# Replacements in a nanobody against CLUMA_CG000082

The target was CLUMA_CG000082, isoform A, from the midge family Chironomidae; the sequence used may be a single domain. The site lay mostly on strands, where positively charged side chains neighboured aromatic and aliphatic ones.

Target sequence: MNSEEEVPFWIPFHGEIIPKNTVKGGKENNQKLYIGRSHHHGSLTPGKVLESERNCIIPWGTISNVKEDFEILICSTNYNWVAAENGSVPINAFPAGHSEQGETLFIGRVFHEGSLIVGKIQQSHRVCYIPHNDEELNFCKYEVLVV

Starting nanobody: QVQLQESGGGLVQAGGSLTLSCAVSGLTVSDYDMGWFRQAPGKEREFVAAIQSGNGNTYYTDSVKGRFTISRDNAKNTVFLQMNSLKPEDTAVYYCAADDLQILQNPSYGPLFDYWGQGTQVTVSS

A model of the two together, with the target as the first chain:
């Protein structure tokens, strides 16, 4: 039997009730962050979904970009976070999208100023980018979502 | 709704032992990272021990390694902290906590735990 509940999958999300098995990626300002992705200027870019605001914020183009049309990540099976650095990702890293030039993007998270914030890993840039305070910050040390 | 209820605290002489229990409702302890934290008067809450969801790997702060053991009983949905060779500096309120963010790999993530119990007092007299 092969079903969507056996692997991570994306569903469109429009601010309704957070679905069962939505992947919990972090926490910022005492609210849970989920994992989203959205199309932006030819990319499909992962970012954070805010539990309270029910919108997705993606790091792209040096800024945080608020997206109202986005997908949210569902996974009913085991997943883990693995420390990595300098653009590296493990063999079992979950591919979550692509840059505007077609490079695969992976989901990362970074602990920053007391928050654990979801963003994108771009291997050629050797960093994980996170959306924070209207900016796109970058870090060479991060954790990678693996499945 | 999730509830974590600690018990088993009390007064004990240095060198003695206590077992703390955390009875959990509203979540399944094996699906969550479960931890113990403590707070002495006038100090910040600090990490003591944790047991990882699923695989059961355990983590301890250095000052308790070899003296404290965290465990869980999935049938009773309960987490335990066995405290041996107690010292006066172990005196604190001990809190049970739960989290599903998989943050045990970095002790600095301790403040991110989502669910907390009300605490149980442990007093170690000399």
């Amino acid at each position: 039997m092969n079903s969507e509940e056996e692997v991570p999958f994306w569903i469109p999300f429009h601010g309704e009730i957070i679905p069962k098995n939505t992947v919990k990626g972090g926490k910022e300002n005492n609210q849970k962050l989920y994992i989203g992705r959205s199309h932006h200027h030819g990319s499909l870019t992962p970012g954070k979904v805010l539990e309270s605001e029910r919108n997705c914020i993606i790091p792209w183009g040096t800024i945080s970009n608020v997206k109202e049309d986005f997908e949210i990540l569902i996974c009913s099976t085991n997943y883990n976070w693995v420390a990595a650095e300098n653009g590296s990702v493990p063999i079992n890293a979950f591919p979550a999208g692509h840059s505007e030039q077609g490079e695969t993007l992976f989901i990362g998270r970074v602990f920053h100023e007391g928050s654990l914030i979801v963003g994108k890993i771009q291997q050629s840039h050797r960093v994980c980018y996170i959306p924070h305070n209207d900016e796109e910050l970058n870090f060479c040390k991060y954790e990678v979502l693996v499945v | 709704q999730v509830q974590l209820q600690e018990s088993g605290g009390g007064l004990v002489q240095a060198g003695g032992s206590l077992t703390l229990s955390c009875a959990v409702s509203g979540l399944t302890v094996s699906d969550y990272d479960m931890g113990w934290f403590r707070q002495a008067p006038g100090k910040e809450r600090e990490f003591v021990a944790a047991i990882q969801s699923g695989n059961g790997n355990t983590y301890y702060t250095d000052s308790v390694k070899g003296r404290f053991t965290i465990s869980r009983d999935n049938a009773k949905n309960t987490v335990f902290l066995q405290m041996n060779s107690l010292k006066p500096e172990d005196t604190a309120v001990y809190y049970c906590a739960a989290d599903d963010l998989q943050i045990l790999q970095n002790p600095s993530y301790g403040p991110l735990f989502d669910y907390w119990g009300q605490g149980t007092q442990v007093t170690v007299s000399s």

All structures and binding changes here were computed, not measured. Numbering is sequential along each chain and follows no antibody scheme.

The starting binder engaged the target through CDR3, its third antigen-binding loop, where every replacement fell. Each candidate was built from and compared with the reference, meaning the best design up to that point.

## Leucine 101 to glutamate

Binder Leu101 rested against target Lys24, Gly26 and Lys32, while its backbone hydrogen-bonded to target Arg109. Replacing it with glutamate pushed predicted binding downward, and leucine stayed.

The candidate could not be placed reliably on the target. An acid might seem to suit lysines, but their long stems are hydrocarbon, and leucine probably matched those stems better.

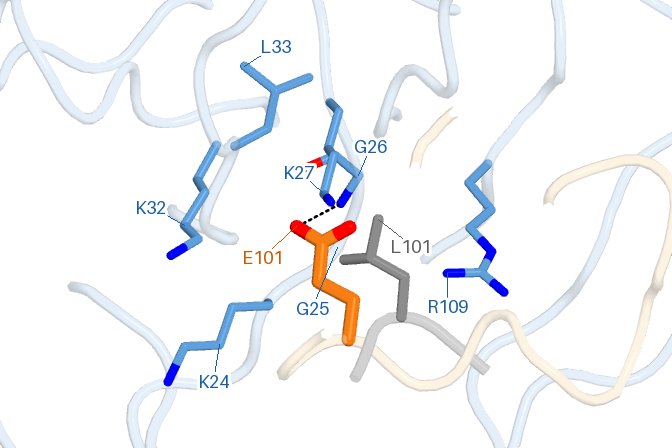
Leucine 101 to glutamate, with the old side chain gray, the new one orange, and target residues including Lys24, Gly26, Lys32 and Arg109 blue. The close-ups each come from a single predicted structure, whose polar contacts are dashed; the description keeps to bonds found in a majority of the models.

## Phenylalanine 113 to tyrosine

Binder Phe113 only grazed target Lys27. The tyrosine candidate was predicted to be neither clearly stronger nor weaker, and was not kept.

Tyr113 made the same marginal contact, suggesting that the added hydroxyl found no useful partner.

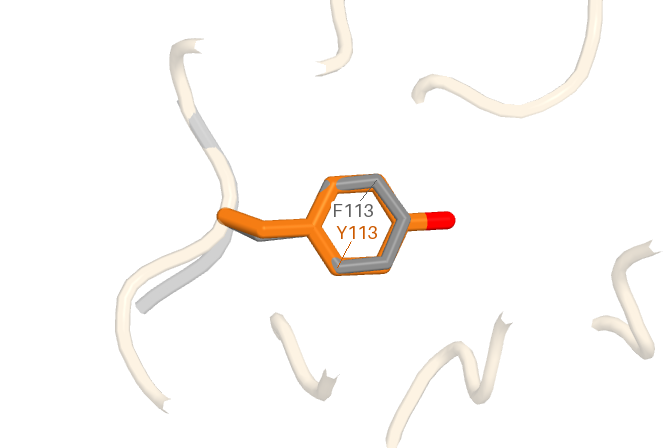
Phenylalanine 113 to tyrosine, with no target residue near enough to draw.

## Leucine 112 to tryptophan

Binder Leu112 lay against target Lys27, Phe111 and Leu116. With tryptophan there, the modelled binder held the target far more loosely, so leucine remained.

No dependable bound arrangement emerged. The broad indole ring may have been too large for the space between these side chains.

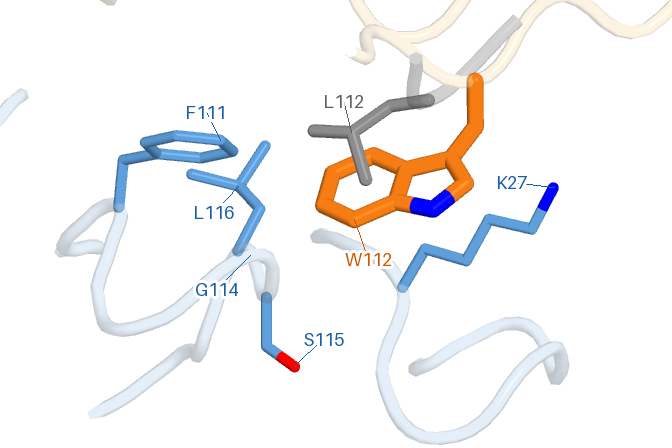
Leucine 112 to tryptophan, beside target Lys27, Phe111 and Leu116.

## Tyrosine 109 to histidine

Binder Tyr109 touched target Phe111, Leu116 and Glu143, and hydrogen-bonded to that glutamate. In the predictions, histidine appeared to compromise binding and was dropped.

Its contacts were uncertain. A smaller, more polar ring plausibly covered this hydrophobic patch less well.

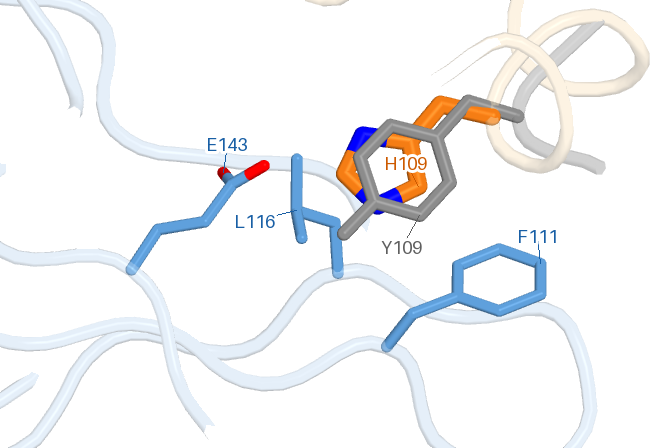
Tyrosine 109 to histidine, beside target Phe111, Leu116 and Glu143.

## Asparagine 106 to glutamine, tyrosine 109 to phenylalanine, phenylalanine 113 to tyrosine

In the binder, Asn106 had no persistent partner, Tyr109 met target Phe111, Leu116 and Glu143, and Phe113 brushed target Lys27. Together, the replacements pushed predicted binding sharply upward, and this candidate became the reference.

Gln106 now reached target Phe111. Phe109 lay against target Phe111 and Gly114, giving up Leu116 and Glu143, while Tyr113 remained peripheral. Binder Leu104 gained contact with target Trp81, Val82 and Glu143, although binder Gln102 and Leu112 lost their packing against target Tyr79 and Leu116, respectively. The loop may have settled into a better hydrophobic fit, but no single replacement could be credited.

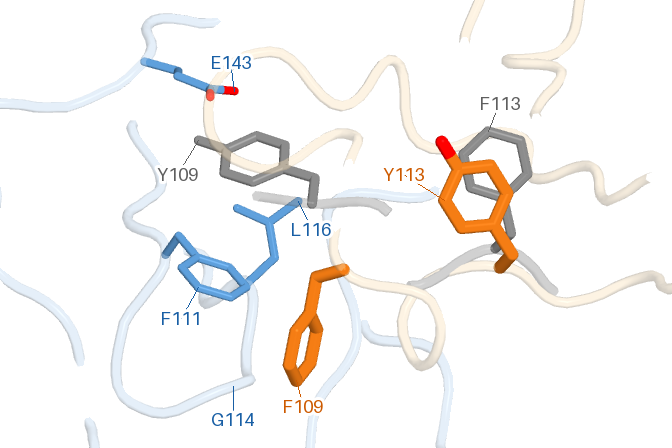
Tyrosine 109 to phenylalanine and phenylalanine 113 to tyrosine, with target Phe111, Gly114, Leu116 and Glu143.

## Glutamine 105 to arginine

Binder Gln105 hydrogen-bonded to the backbone of target Phe111, and both touched target Glu143 and bonded to it through its own backbone. The arginine candidate was much the weaker binder in the predictions and was set aside.

It had no trustworthy placement. Despite the nearby acid, arginine probably could not reproduce the fit of the shorter, neutral amide.

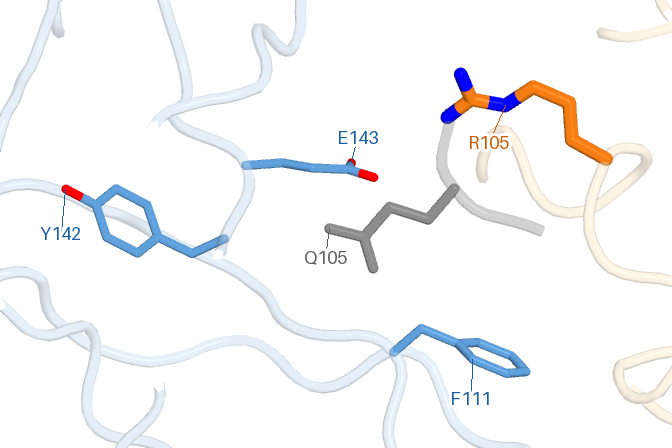
Glutamine 105 to arginine, overlaid on the earlier design's pose, with target Phe111, Tyr142 and Glu143.

## Proline 111 to asparagine

The backbone of binder Pro111 hydrogen-bonded to target Lys27. Once asparagine took its place, the binder was predicted to hold more loosely, and proline stayed.

Asn111 preserved that bond and added another to the backbone of target Gly114, so the contacts did not explain the decline. Proline's ring restricts the backbone and may have helped shape the loop.

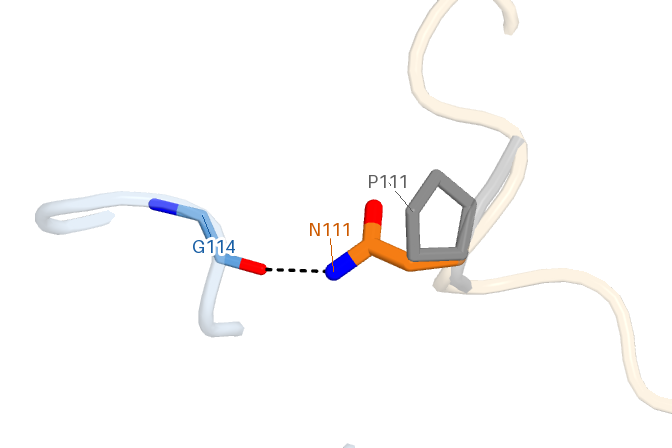
Proline 111 to asparagine, beside target Gly114.

## Phenylalanine 109 to tyrosine, glycine 110 to glutamine

Binder Phe109 rested on target Phe111 and Gly114, whereas binder Gly110 had no lasting contact. The paired replacements appeared to compromise computed binding and were not retained.

Tyr109 kept the same partners and Gln110 found none, leaving no explanation in the contacts. Losing glycine's backbone freedom was one possibility, but it was not tested alone.

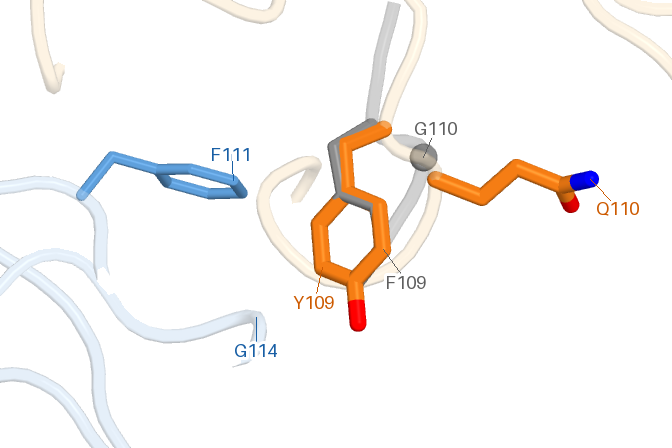
Phenylalanine 109 to tyrosine and glycine 110 to glutamine, with target Phe111 and Gly114.

## Glutamine 102 to aspartate, glutamine 106 to leucine

Binder Gln102 lay against target Trp81, hydrogen-bonded to the backbone of target Tyr79, and bonded through its own backbone to target Arg109. Binder Gln106 touched target Phe111. The replacements drove predicted binding steeply downward, and both glutamines stayed.

The complex was too uncertain to interpret. Aspartate is shorter than glutamine and lacks its hydrogen-bond donor, which may have mattered, though leucine could also have contributed.

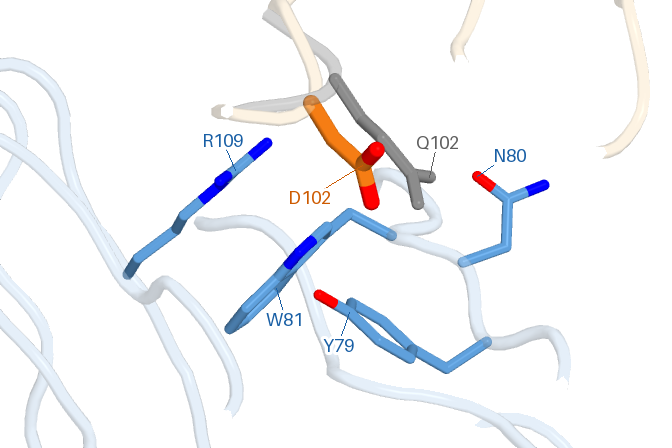
Glutamine 102 to aspartate, beside target Tyr79, Asn80, Trp81 and Arg109.

## Glutamine 105 to arginine, phenylalanine 109 to tyrosine, proline 111 to asparagine

In the reference, Gln105 bonded to target Phe111 and Glu143, Phe109 touched target Phe111 and Gly114, and Pro111 bonded to target Lys27. The combined candidate was the weaker predicted binder and was discarded.

The binder shifted. Arg105 had no stable partner, Tyr109 met target Phe111 and Leu116, and Asn111 bonded to the backbone of target Gly114 instead of Lys27. Binder Leu112 regained target Leu116, but binder Gln102 lost its bond to target Arg109, and binder Leu104 left target Trp81 and Val82. Those losses probably outweighed the gains.

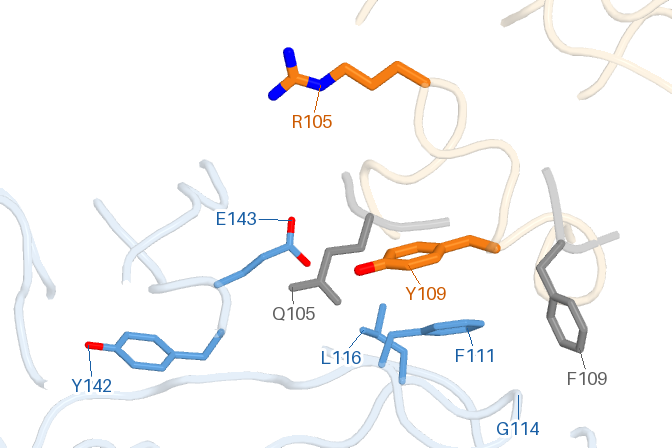
Phenylalanine 109 to tyrosine and glutamine 105 to arginine, with target Phe111, Gly114, Leu116 and Glu143.

## Leucine 101 to methionine, glutamine 105 to tyrosine, aspartate 114 to glutamate

In this reference, Leu101 sat against target Lys24, Gly26 and Leu116, Gln105 bonded to target Phe111 and Glu143, and Asp114 formed salt bridges with target Lys27 and Lys32. With all three replaced, modelled binding was far looser, and the reference stood.

Met101 touched target Lys24, Gly26, Lys27 and Lys32, but Tyr105 had no steady partner and Glu114 merely skimmed Lys27. That target lysine gained a salt bridge with binder Asp99 and a bond to the backbone of binder Leu112. Meanwhile, binder Gln102 lost target Tyr79 and Trp81, and binder Gln106 lost target Phe111. The disruption seemed too widespread to assign to one replacement.

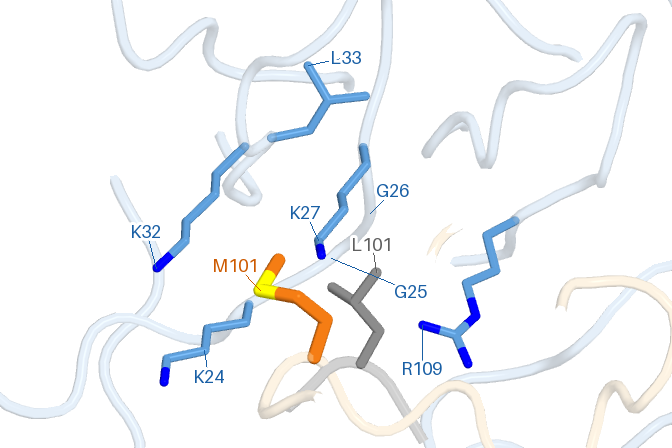
Leucine 101 to methionine, beside target Lys24, Gly26, Lys27 and Lys32.

## Leucine 101 to tyrosine, leucine 104 to tyrosine, tyrosine 113 to serine

Binder Leu101 occupied the surface around target Gly26, binder Leu104 contacted target Trp81, Val82 and Glu143, and binder Tyr113 grazed target Lys27. The replacements appeared to compromise predicted binding severely, and none was kept.

No reliable complex resulted. Aromatic rings may have crowded the spaces the leucines filled, although the serine's effect could not be separated.

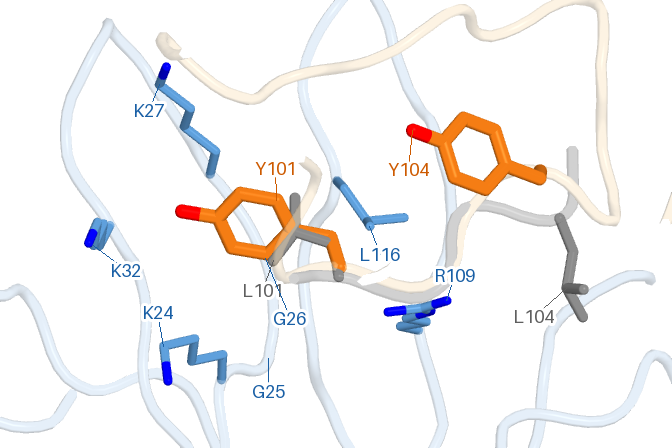
Leucine 101 to tyrosine and leucine 104 to tyrosine, with target Lys24, Gly26, Arg109 and Leu116.

## Leucine 101 to phenylalanine, leucine 104 to glutamate, tyrosine 113 to threonine

The same binder positions, beside target Gly26, Trp81 and Lys27 respectively, received different side chains. These pushed computed binding far downward, leaving the reference unchanged.

New contacts could not be assigned. Among the possible causes, Glu104 put a charge where leucine had met hydrophobic side chains and the like-charged target Glu143.

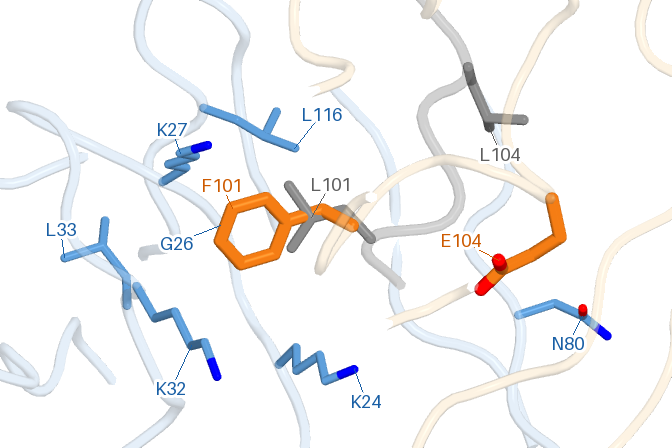
Leucine 101 to phenylalanine and leucine 104 to glutamate, with target Lys24, Gly26, Asn80 and Leu116.

## Leucine 101 to phenylalanine, leucine 112 to glycine

Binder Leu101 touched target Lys24, Gly26 and Leu116, and binder Leu112 leaned on target Phe111. This candidate was predicted to be by far the weaker binder and was dropped.

Its position on the target was unresolved. Added bulk at 101, the missing side chain at 112, or both could have been responsible.

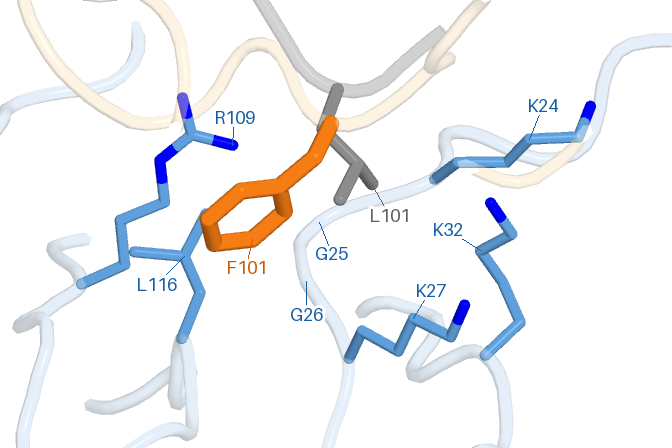
Leucine 101 to phenylalanine, overlaid on the earlier design's pose, with target Lys24, Gly26, Arg109 and Leu116.

## Leucine 101 to phenylalanine

Here only binder Leu101 changed, at its place against target Lys24, Gly26 and Leu116. With phenylalanine, the binder was expected to hold far more loosely, so leucine stayed.

Again there was no dependable placement. This replacement alone sufficed for a large predicted loss, suggesting that a rigid ring fitted poorly against the target strand. Its earlier companions therefore could not be judged from those candidates.

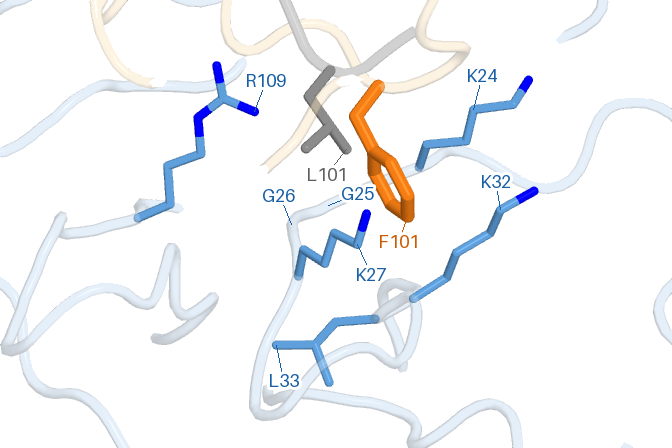
Leucine 101 to phenylalanine, beside target Lys24, Gly26, Lys32 and Arg109.

## Aspartate 114 to asparagine

Binder Asp114 paired with the positive charges of target Lys27 and Lys32. Asparagine appeared to compromise modelled binding greatly and was not adopted.

The bound arrangement was uncertain. Because asparagine keeps roughly aspartate's shape without its charge, the result pointed to the importance of the salt bridges.

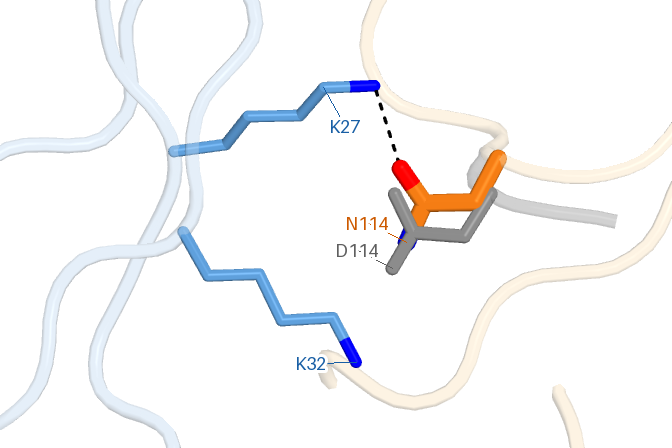
Aspartate 114 to asparagine, beside target Lys27 and Lys32.

## Isoleucine 103 to leucine, phenylalanine 109 to tyrosine

Binder Ile103 just reached target Arg109, and binder Phe109 rested on target Phe111 and Gly114. The replacements pushed predicted binding upward, and both entered the reference.

Leu103 lightly touched target Arg109 and Leu116, while Tyr109 lay against target Phe111. Binder Gln102 regained packing with target Tyr79, binder Leu104 exchanged target Trp81 for Ala83, and binder Ser108 took over from Gln106 against target Phe111. Moving the side-chain branch at 103 away from the backbone may have eased the loop's fit, but neither replacement was isolated.

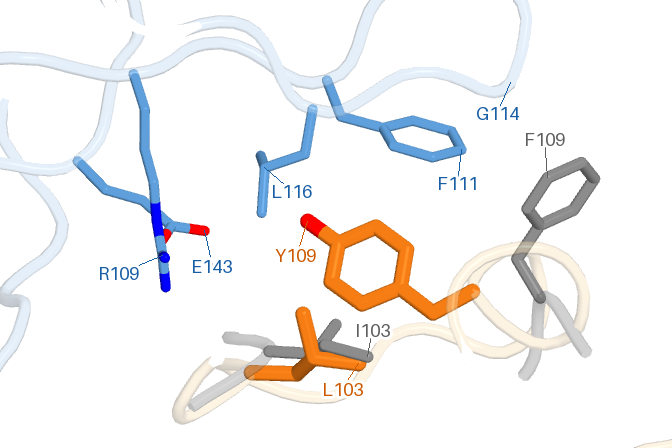
Phenylalanine 109 to tyrosine and isoleucine 103 to leucine, with target Arg109, Phe111, Gly114 and Leu116.

## Aspartate 99 to glycine

Binder Asp99 had no sustained contact with the target. Built from the new reference, the glycine candidate was the stronger predicted binder and was kept.

Gly99 had no lasting partner either. Binder Gln106 returned to target Phe111 in place of binder Ser108, and binder Tyr109 gained target Gly114. Binder Asp100 lost its salt bridge to target Lys24, and binder Leu112 left target Ser115. These exchanges did not clearly explain the gain; glycine may have let the loop relax.

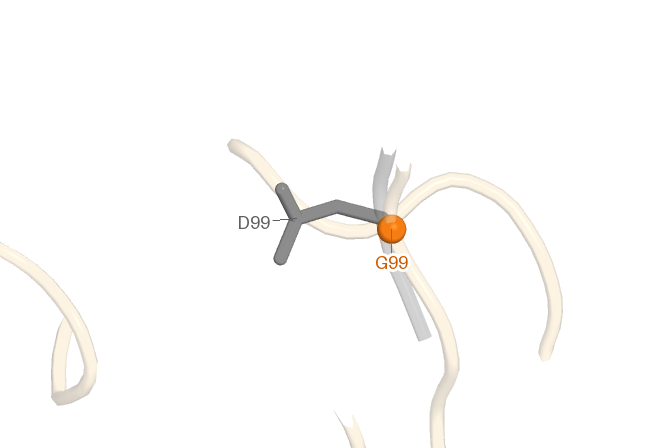
Aspartate 99 to glycine, with no target residue near enough to draw.

## The resulting design and what the target favored

That last candidate was the best overall, with far stronger predicted binding than the start and a confidently modelled interface. It carried aspartate 99 to glycine, isoleucine 103 to leucine, asparagine 106 to glutamine and phenylalanine 113 to tyrosine. Position 109 had returned to tyrosine.

Final sequence: QVQLQESGGGLVQAGGSLTLSCAVSGLTVSDYDMGWFRQAPGKEREFVAAIQSGNGNTYYTDSVKGRFTISRDNAKNTVFLQMNSLKPEDTAVYYCAAGDLQLLQQPSYGPLYDYWGQGTQVTVSS

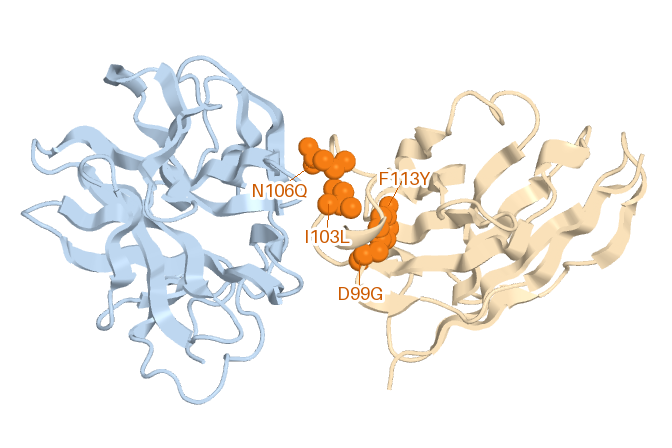
The final complex, with the target pale blue, the binder pale orange, and side chains that differ from the start as orange spheres.

At the target's lysine cluster, the predictions favored acids for the charged tips and an aliphatic side chain for the stems. Binder Asp114 paired with target Lys27 and Lys32, binder Asp100 with target Lys32, and binder Leu101 lay against target Lys24 and Gly26.

Elsewhere they favored leucine at binder position 104 against target Trp81 and Val82, and glutamines at 102 and 105, whose neutral amides could bond to target backbone. Around target Phe111, they favored binder Gln106, Leu112 and tyrosine or phenylalanine at 109. Binder Gly99 and Pro111 seemed to help through loop shape, while the support for Leu103, Leu104 and Gln106 came only from contacts and combined replacements.

The predictions argued against an aromatic ring or an acid at binder position 101, arginine at 105, histidine at 109, asparagine at 111, tryptophan at 112, and loss of the negative charge at 114.